# Minibinder variants against small ribosomal subunit protein bS6m

The target is small ribosomal subunit protein bS6m from Pezizomycotina.

Target sequence: MLYEMIGVVRPGRLSEVKEIAKTAGRIVLEQNGVVRGVSNWGTFLLPKATKKLQSTHHYGHHFIMRFDASARTQHSLRKTMSLDPRLIRYSIVKMGTKFEEIKDIPGKAEFR

Starting binder sequence: SEEKRKTLMELELKDASEKEAREFAQEFLNLAEEHGYDQIVHVLVPGKPVAIYRLGPDGKAVELEDPDAMIPYRNN

Co-folded model of the target and the binder:
Amino acid sequence: MLYEMIGVVRPGRLSEVKEIAKTAGRIVLEQNGVVRGVSNWGTFLLPKATKKLQSTHHYGHHFIMRFDASARTQHSLRKTMSLDPRLIRYSIVKMGTKFEEIKDIPGKAEFR
Amino acid sequence: SEEKRKTLMELELKDASEKEAREFAQEFLNLAEEHGYDQIVHVLVPGKPVAIYRLGPDGKAVELEDPDAMIPYRNN
């Protein structure tokens, strides 16, 4: 499956964006996925101020990672990203291809 | 199979110096090597030629010379 993750990191240092992207990439690679690309879009004003761990953020550094992985890997990625205090918010969208459909995984329908 | 999985990764950076881009590429090349991947990284910076890196024998990122990389990357 092809997924796209958009991460919004607290602003200030490219090093934090690199570290978070590396962690996300590691989760994908260690579960036999592929990182197709990482894009660094830079810091933008958030449409709505976002509170994370008692801090309110008006700006966020946006990066995008495109990757191929199983739904289980994507769930592992979500879990890890939710715990990072530097990551203000994130989203993962299933892009998919017409040639690469998720086959049913025994016992779990929710990650299709 | 003992053959390494070959991958191509695109790394798009909006405002990066050559040093910053190389350092970022180095991180992903190290990660790929750590997990048994034979990876090439295409670095895309608007207005600059595409830079191509692979991991060298000493573990440092080595830029490959590719005539096709002379065309500046354009971001829509």

All structures and binding effects here are computed rather than measured, so they may be mistaken.

## 1. T7F/K14W

Q: What happens when T7F/K14W puts aromatic rings in the binder's first strand and the following loop?

A: The variant is predicted to bind more weakly than the starting design, which remains the incumbent. Binder Thr7 only grazes target Val34, while Lys14 makes a backbone hydrogen bond with target Asn40 and rests against Trp41. The variant cannot be placed reliably on the target, and neither replacement can be blamed alone.

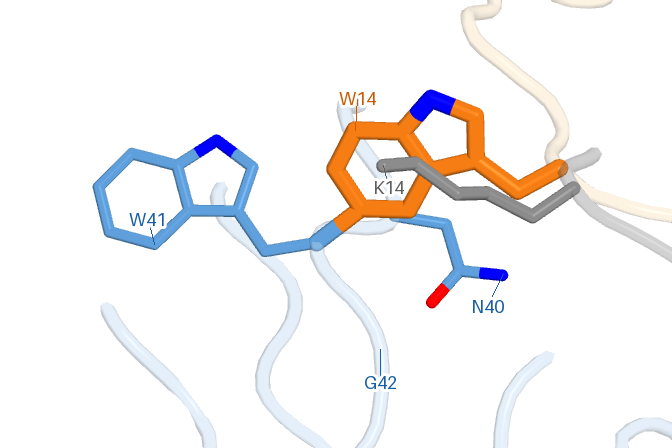
K14W, with the old side chain gray, the new one orange, and target Asn40, Trp41 and Gly42 blue. Each close-up shows one of several predicted models, with close polar atoms joined by dashes; some don't hold up in repeat predictions, and the text doesn't count them.

## 2. L13H

Q: How does L13H, in the first strand, fare?

A: A weaker binder is expected, so Leu13 stays. This leucine only brushes target Asn40, and the histidine variant has no dependable modelled position, leaving the loss unexplained by contacts.

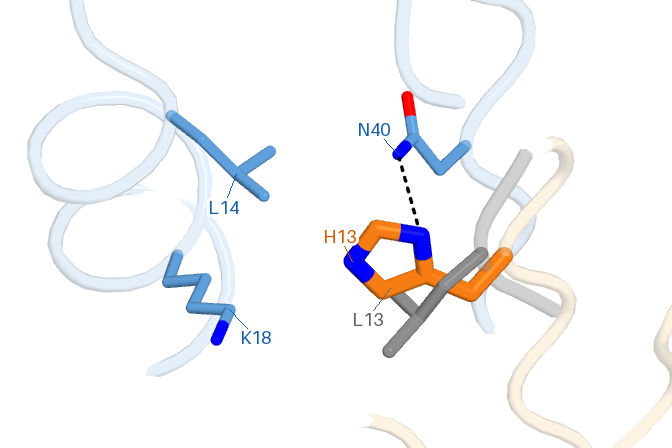
L13H near target Leu14, Lys18 and Asn40.

## 3. F28W

Q: What does F28W, a larger ring in the first helix, do?

A: This variant is predicted to bind far more tightly and becomes the incumbent. Binder Phe28 touches target Ala21 and Val38; tryptophan keeps these contacts and also reaches Lys22, Gly25 and Val35. The broader ring probably fills space between the target's helix and strand, where small Ala21 and Gly25 leave room.

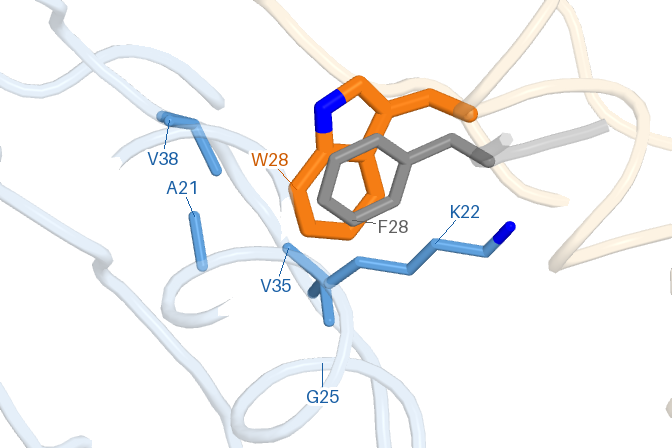
F28W with target Ala21, Lys22, Gly25, Val35 and Val38.

## 4. P46N

Q: Does the loop replacement P46N matter?

A: Yes, it is expected to give a stronger binder, and it joins F28W in the incumbent. Neither proline nor asparagine holds a lasting target contact, and binder Glu12 loses its hydrogen bond to target Ser39. The contacts do not explain the gain.

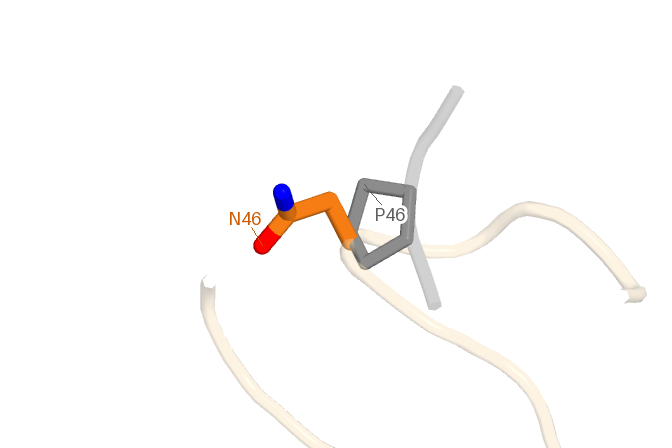
P46N, with no target residue near enough to draw.

## 5. E27L

Q: What follows when E27L removes a charge from the first helix?

A: Predicted binding is about the same, and the incumbent stands. Binder Glu27 forms salt bridges with target Lys18 and Lys22, whereas leucine packs against them. Elsewhere, binder Glu12 regains its bond to target Ser39, and binder Trp28 loses touch with Lys22. Nonpolar contact with the long lysine chains may offset the lost charge pairing.

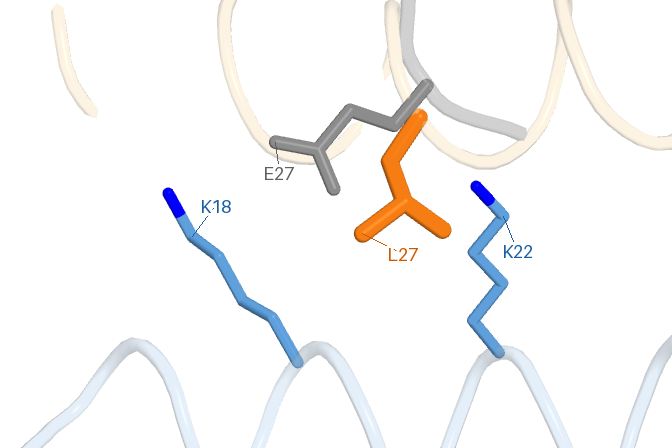
E27L beside target Lys18 and Lys22.

## 6. M9L

Q: How does M9L, a branched side chain in the first strand, compare?

A: It is expected to bind about as well as the incumbent and is not kept. Binder Met9 lies against target Val35 and Val38, and leucine against Val35 and Gly37. Either hydrophobic side chain seems able to cover this stretch of strand.

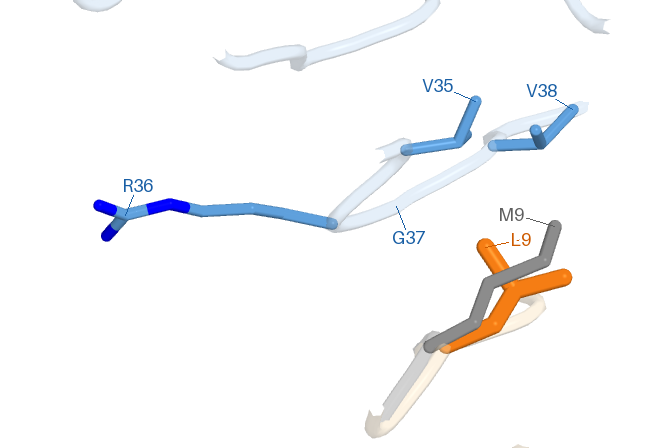
M9L with target Val35, Arg36, Gly37 and Val38.

## 7. R5K/L31E

Q: What comes of R5K/L31E, in the first strand and first helix?

A: The variant is predicted to bind far more weakly and is dropped. Binder Arg5 skims target Asn32 and Val34; lysine skims only Val34. Binder Glu31 retains leucine's contacts with target Arg26 and Leu29 and adds a salt bridge to Arg26. Binder Glu12 regains its bond to target Ser39, but binder Leu11 parts from target Val38. A charge beside Leu29 may cost more than the bridge returns, although neither replacement is tested alone.

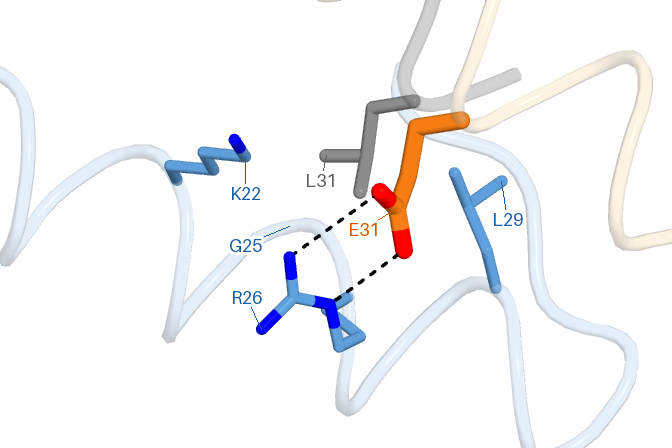
L31E near target Lys22, Gly25, Arg26 and Leu29.

## 8. K19E

Q: Does K19E, a charge reversal in the first helix, change anything?

A: Essentially no change in binding is predicted, so Lys19 stays. Neither side chain engages the target consistently, though binder Glu12 recovers its bond to target Ser39.

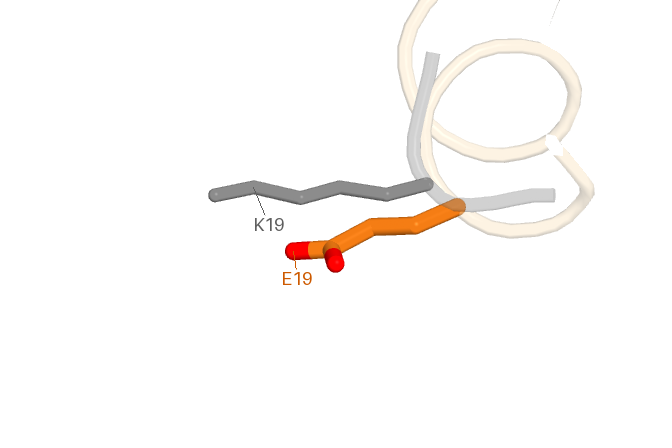
K19E, with no target residue within drawing range.

## 9. Q39M

Q: What about Q39M, in the binder's second strand?

A: The variant is expected to be a comparable binder, and the incumbent holds. Neither glutamine nor methionine makes sustained contact with the target. Binder Thr7 stops packing against target Val34, at no apparent cost.

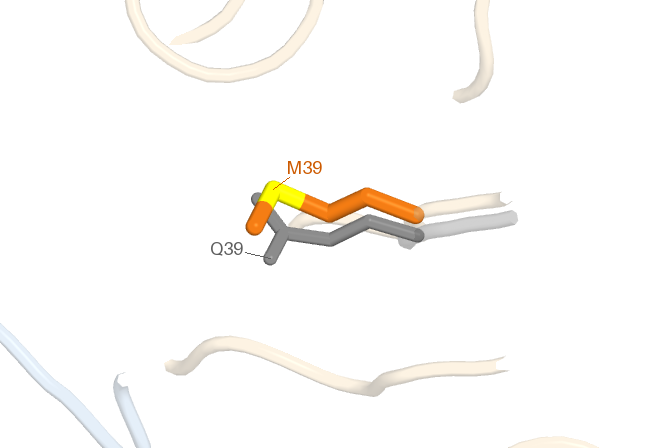
Q39M, with no target residue close enough to show.

## 10. E27D

Q: What if E27D shortens an acidic side chain in the first helix?

A: Predicted binding stays level, and Glu27 is retained. Aspartate keeps the salt bridge to target Lys18 but loses the one to Lys22. Together with E27L, this suggests a tolerant position.

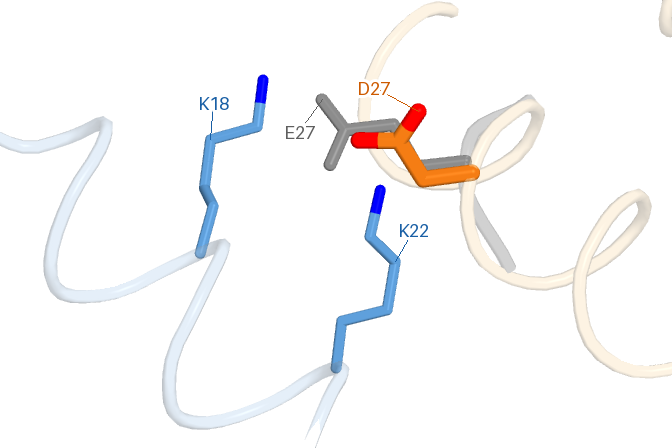
E27D next to target Lys18 and Lys22.

## 11. W28L

Q: How does W28L, a smaller hydrophobic residue in that helix, perform?

A: It is predicted to bind more weakly, so Trp28 remains. The incumbent's tryptophan covers target Ala21, Lys22, Gly25 and Val38, whereas leucine holds no persistent contact. The binder shifts, and its Glu12 regains the bond to target Ser39. Leucine is probably too small to span the space.

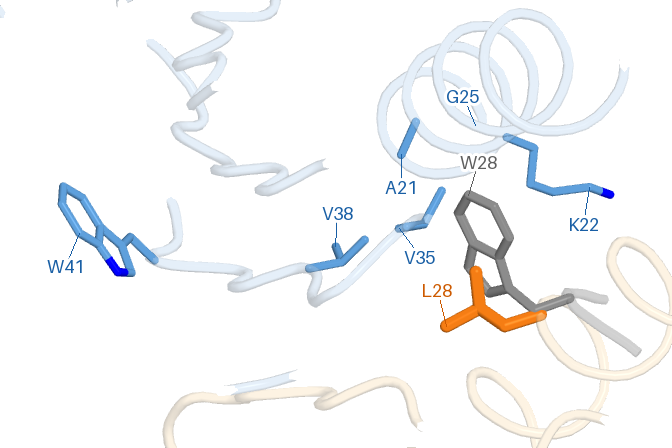
W28L with target Ala21, Lys22, Gly25, Val35, Val38 and Trp41.

## 12. M9A

Q: What happens when M9A trims a first-strand side chain to a methyl group?

A: A much weaker binder is expected, and the incumbent is unchanged. Binder Met9 sits against target Val35 and Val38, while alanine scarcely reaches Val35 and Arg36. Since leucine is tolerated, the position appears to need hydrophobic bulk more than methionine itself.

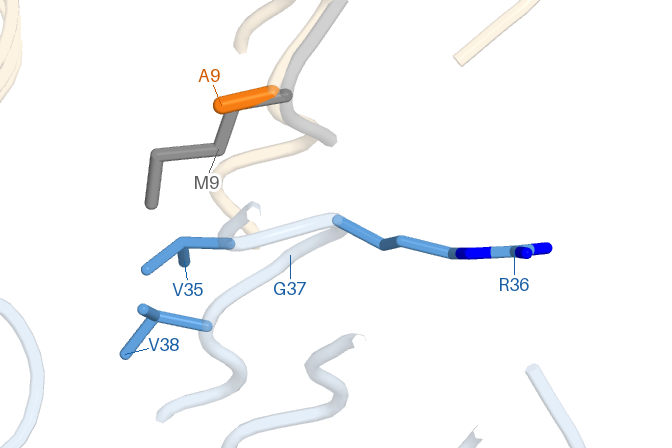
M9A beside target Val35, Arg36, Gly37 and Val38.

## 13. R5E

Q: What is the effect of reversing a first-strand charge with R5E?

A: The variant is predicted to bind more weakly, and Arg5 stays. Arginine lightly touches target Asn32 and Val34, and glutamate only Val34. Such faint contacts explain little. In the starting design, however, Arg5 donates a hydrogen bond to the Asn32 backbone, and glutamate's inability to do so may matter.

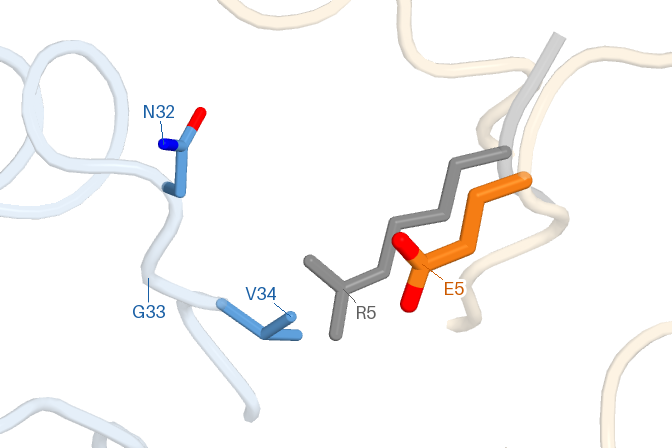
R5E near target Asn32, Gly33 and Val34.

## 14. E12Q/Y37F

Q: How does E12Q/Y37F fare, taking a charge from the first strand and a hydroxyl from the second?

A: It is expected to be a weaker binder and is set aside. Binder Gln12 preserves glutamate's backbone hydrogen bonds with target Val38 and Asn40, and its contact with Ser39. Binder Phe37 still leans on target Leu29 but lacks tyrosine's hydrogen bonds to the Leu29 and Gly33 backbone. The missing hydroxyl is a plausible cause, though E12Q could contribute.

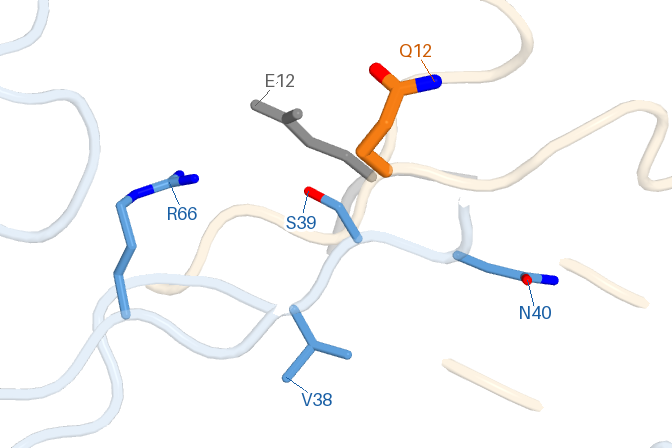
E12Q with target Val38, Ser39, Asn40 and Arg66.

## 15. L31F/A32M

Q: What results when L31F/A32M enlarges neighbouring residues in the first helix?

A: This variant is predicted to bind far more weakly, leaving the incumbent in place. Binder Leu31 nestles against target Arg26 and Leu29, and binder Ala32 just grazes Leu29. No trustworthy arrangement emerges for the variant. Crowding is possible, but either replacement could be responsible.

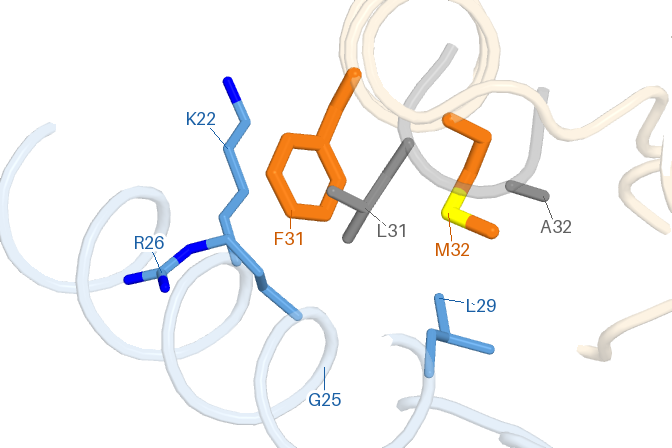
L31F/A32M near target Lys22, Gly25, Arg26 and Leu29.

## 16. M9L/Q39M

Q: What does the combination M9L/Q39M do across the first and second strands?

A: It is predicted to bind more tightly and becomes the incumbent. Binder Leu9 again meets target Val35 and Gly37 in place of methionine's Val35 and Val38, and binder position 39 still has no stable target contact. Binder Glu12 regains its bond to target Ser39, while binder Thr7 loses its packing against target Val34. Each replacement alone makes little difference, and the contacts do not account for their joint benefit.

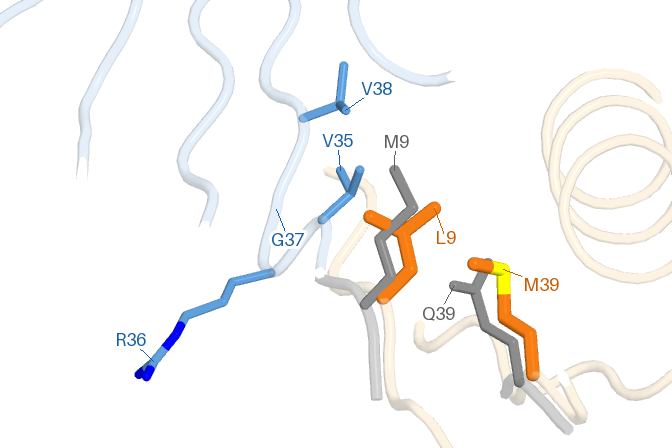
M9L/Q39M with target Val35, Arg36, Gly37 and Val38.

## The best design and what the target favors

The best design carries M9L/F28W/Q39M/P46N and is predicted to bind far more tightly than the start, with a confidently modelled interface.

Final binder sequence: SEEKRKTLLELELKDASEKEAREFAQEWLNLAEEHGYDMIVHVLVNGKPVAIYRLGPDGKAVELEDPDAMIPYRNN

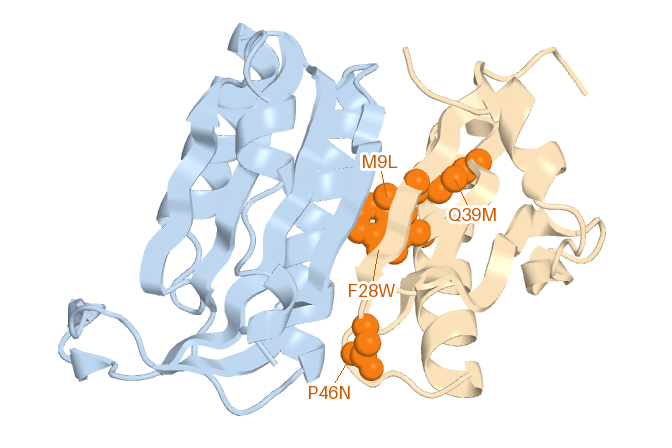
The final complex, with the target pale blue, the binder pale orange and side chains that differ from the start as orange spheres.

The predictions favor a binder that pairs a strand with the target's strand and lays a helix alongside. Binder Glu10 and Glu12 make backbone hydrogen bonds along target Arg36, Val38 and Asn40, while binder Leu11 covers Val38. Binder position 9 needs a sizeable hydrophobic side chain, leucine or methionine, against target Val35. At binder position 28, tryptophan does best of those tried, spanning the target's helix and strand.

On less direct evidence, the predictions favor keeping binder Leu31 against target Arg26 and Leu29, and binder Tyr37 and Arg5 for hydrogen bonds to the target backbone. Binder position 27 accepts glutamate, aspartate or leucine. Binder Asn46, and Met39 when paired with Leu9, help without steady target contact.

The predictions argue against alanine at binder position 9, leucine at 28, glutamate at 5 and histidine at 13. They also disfavor T7F/K14W, R5K/L31E, E12Q/Y37F and L31F/A32M, each judged only as a pair.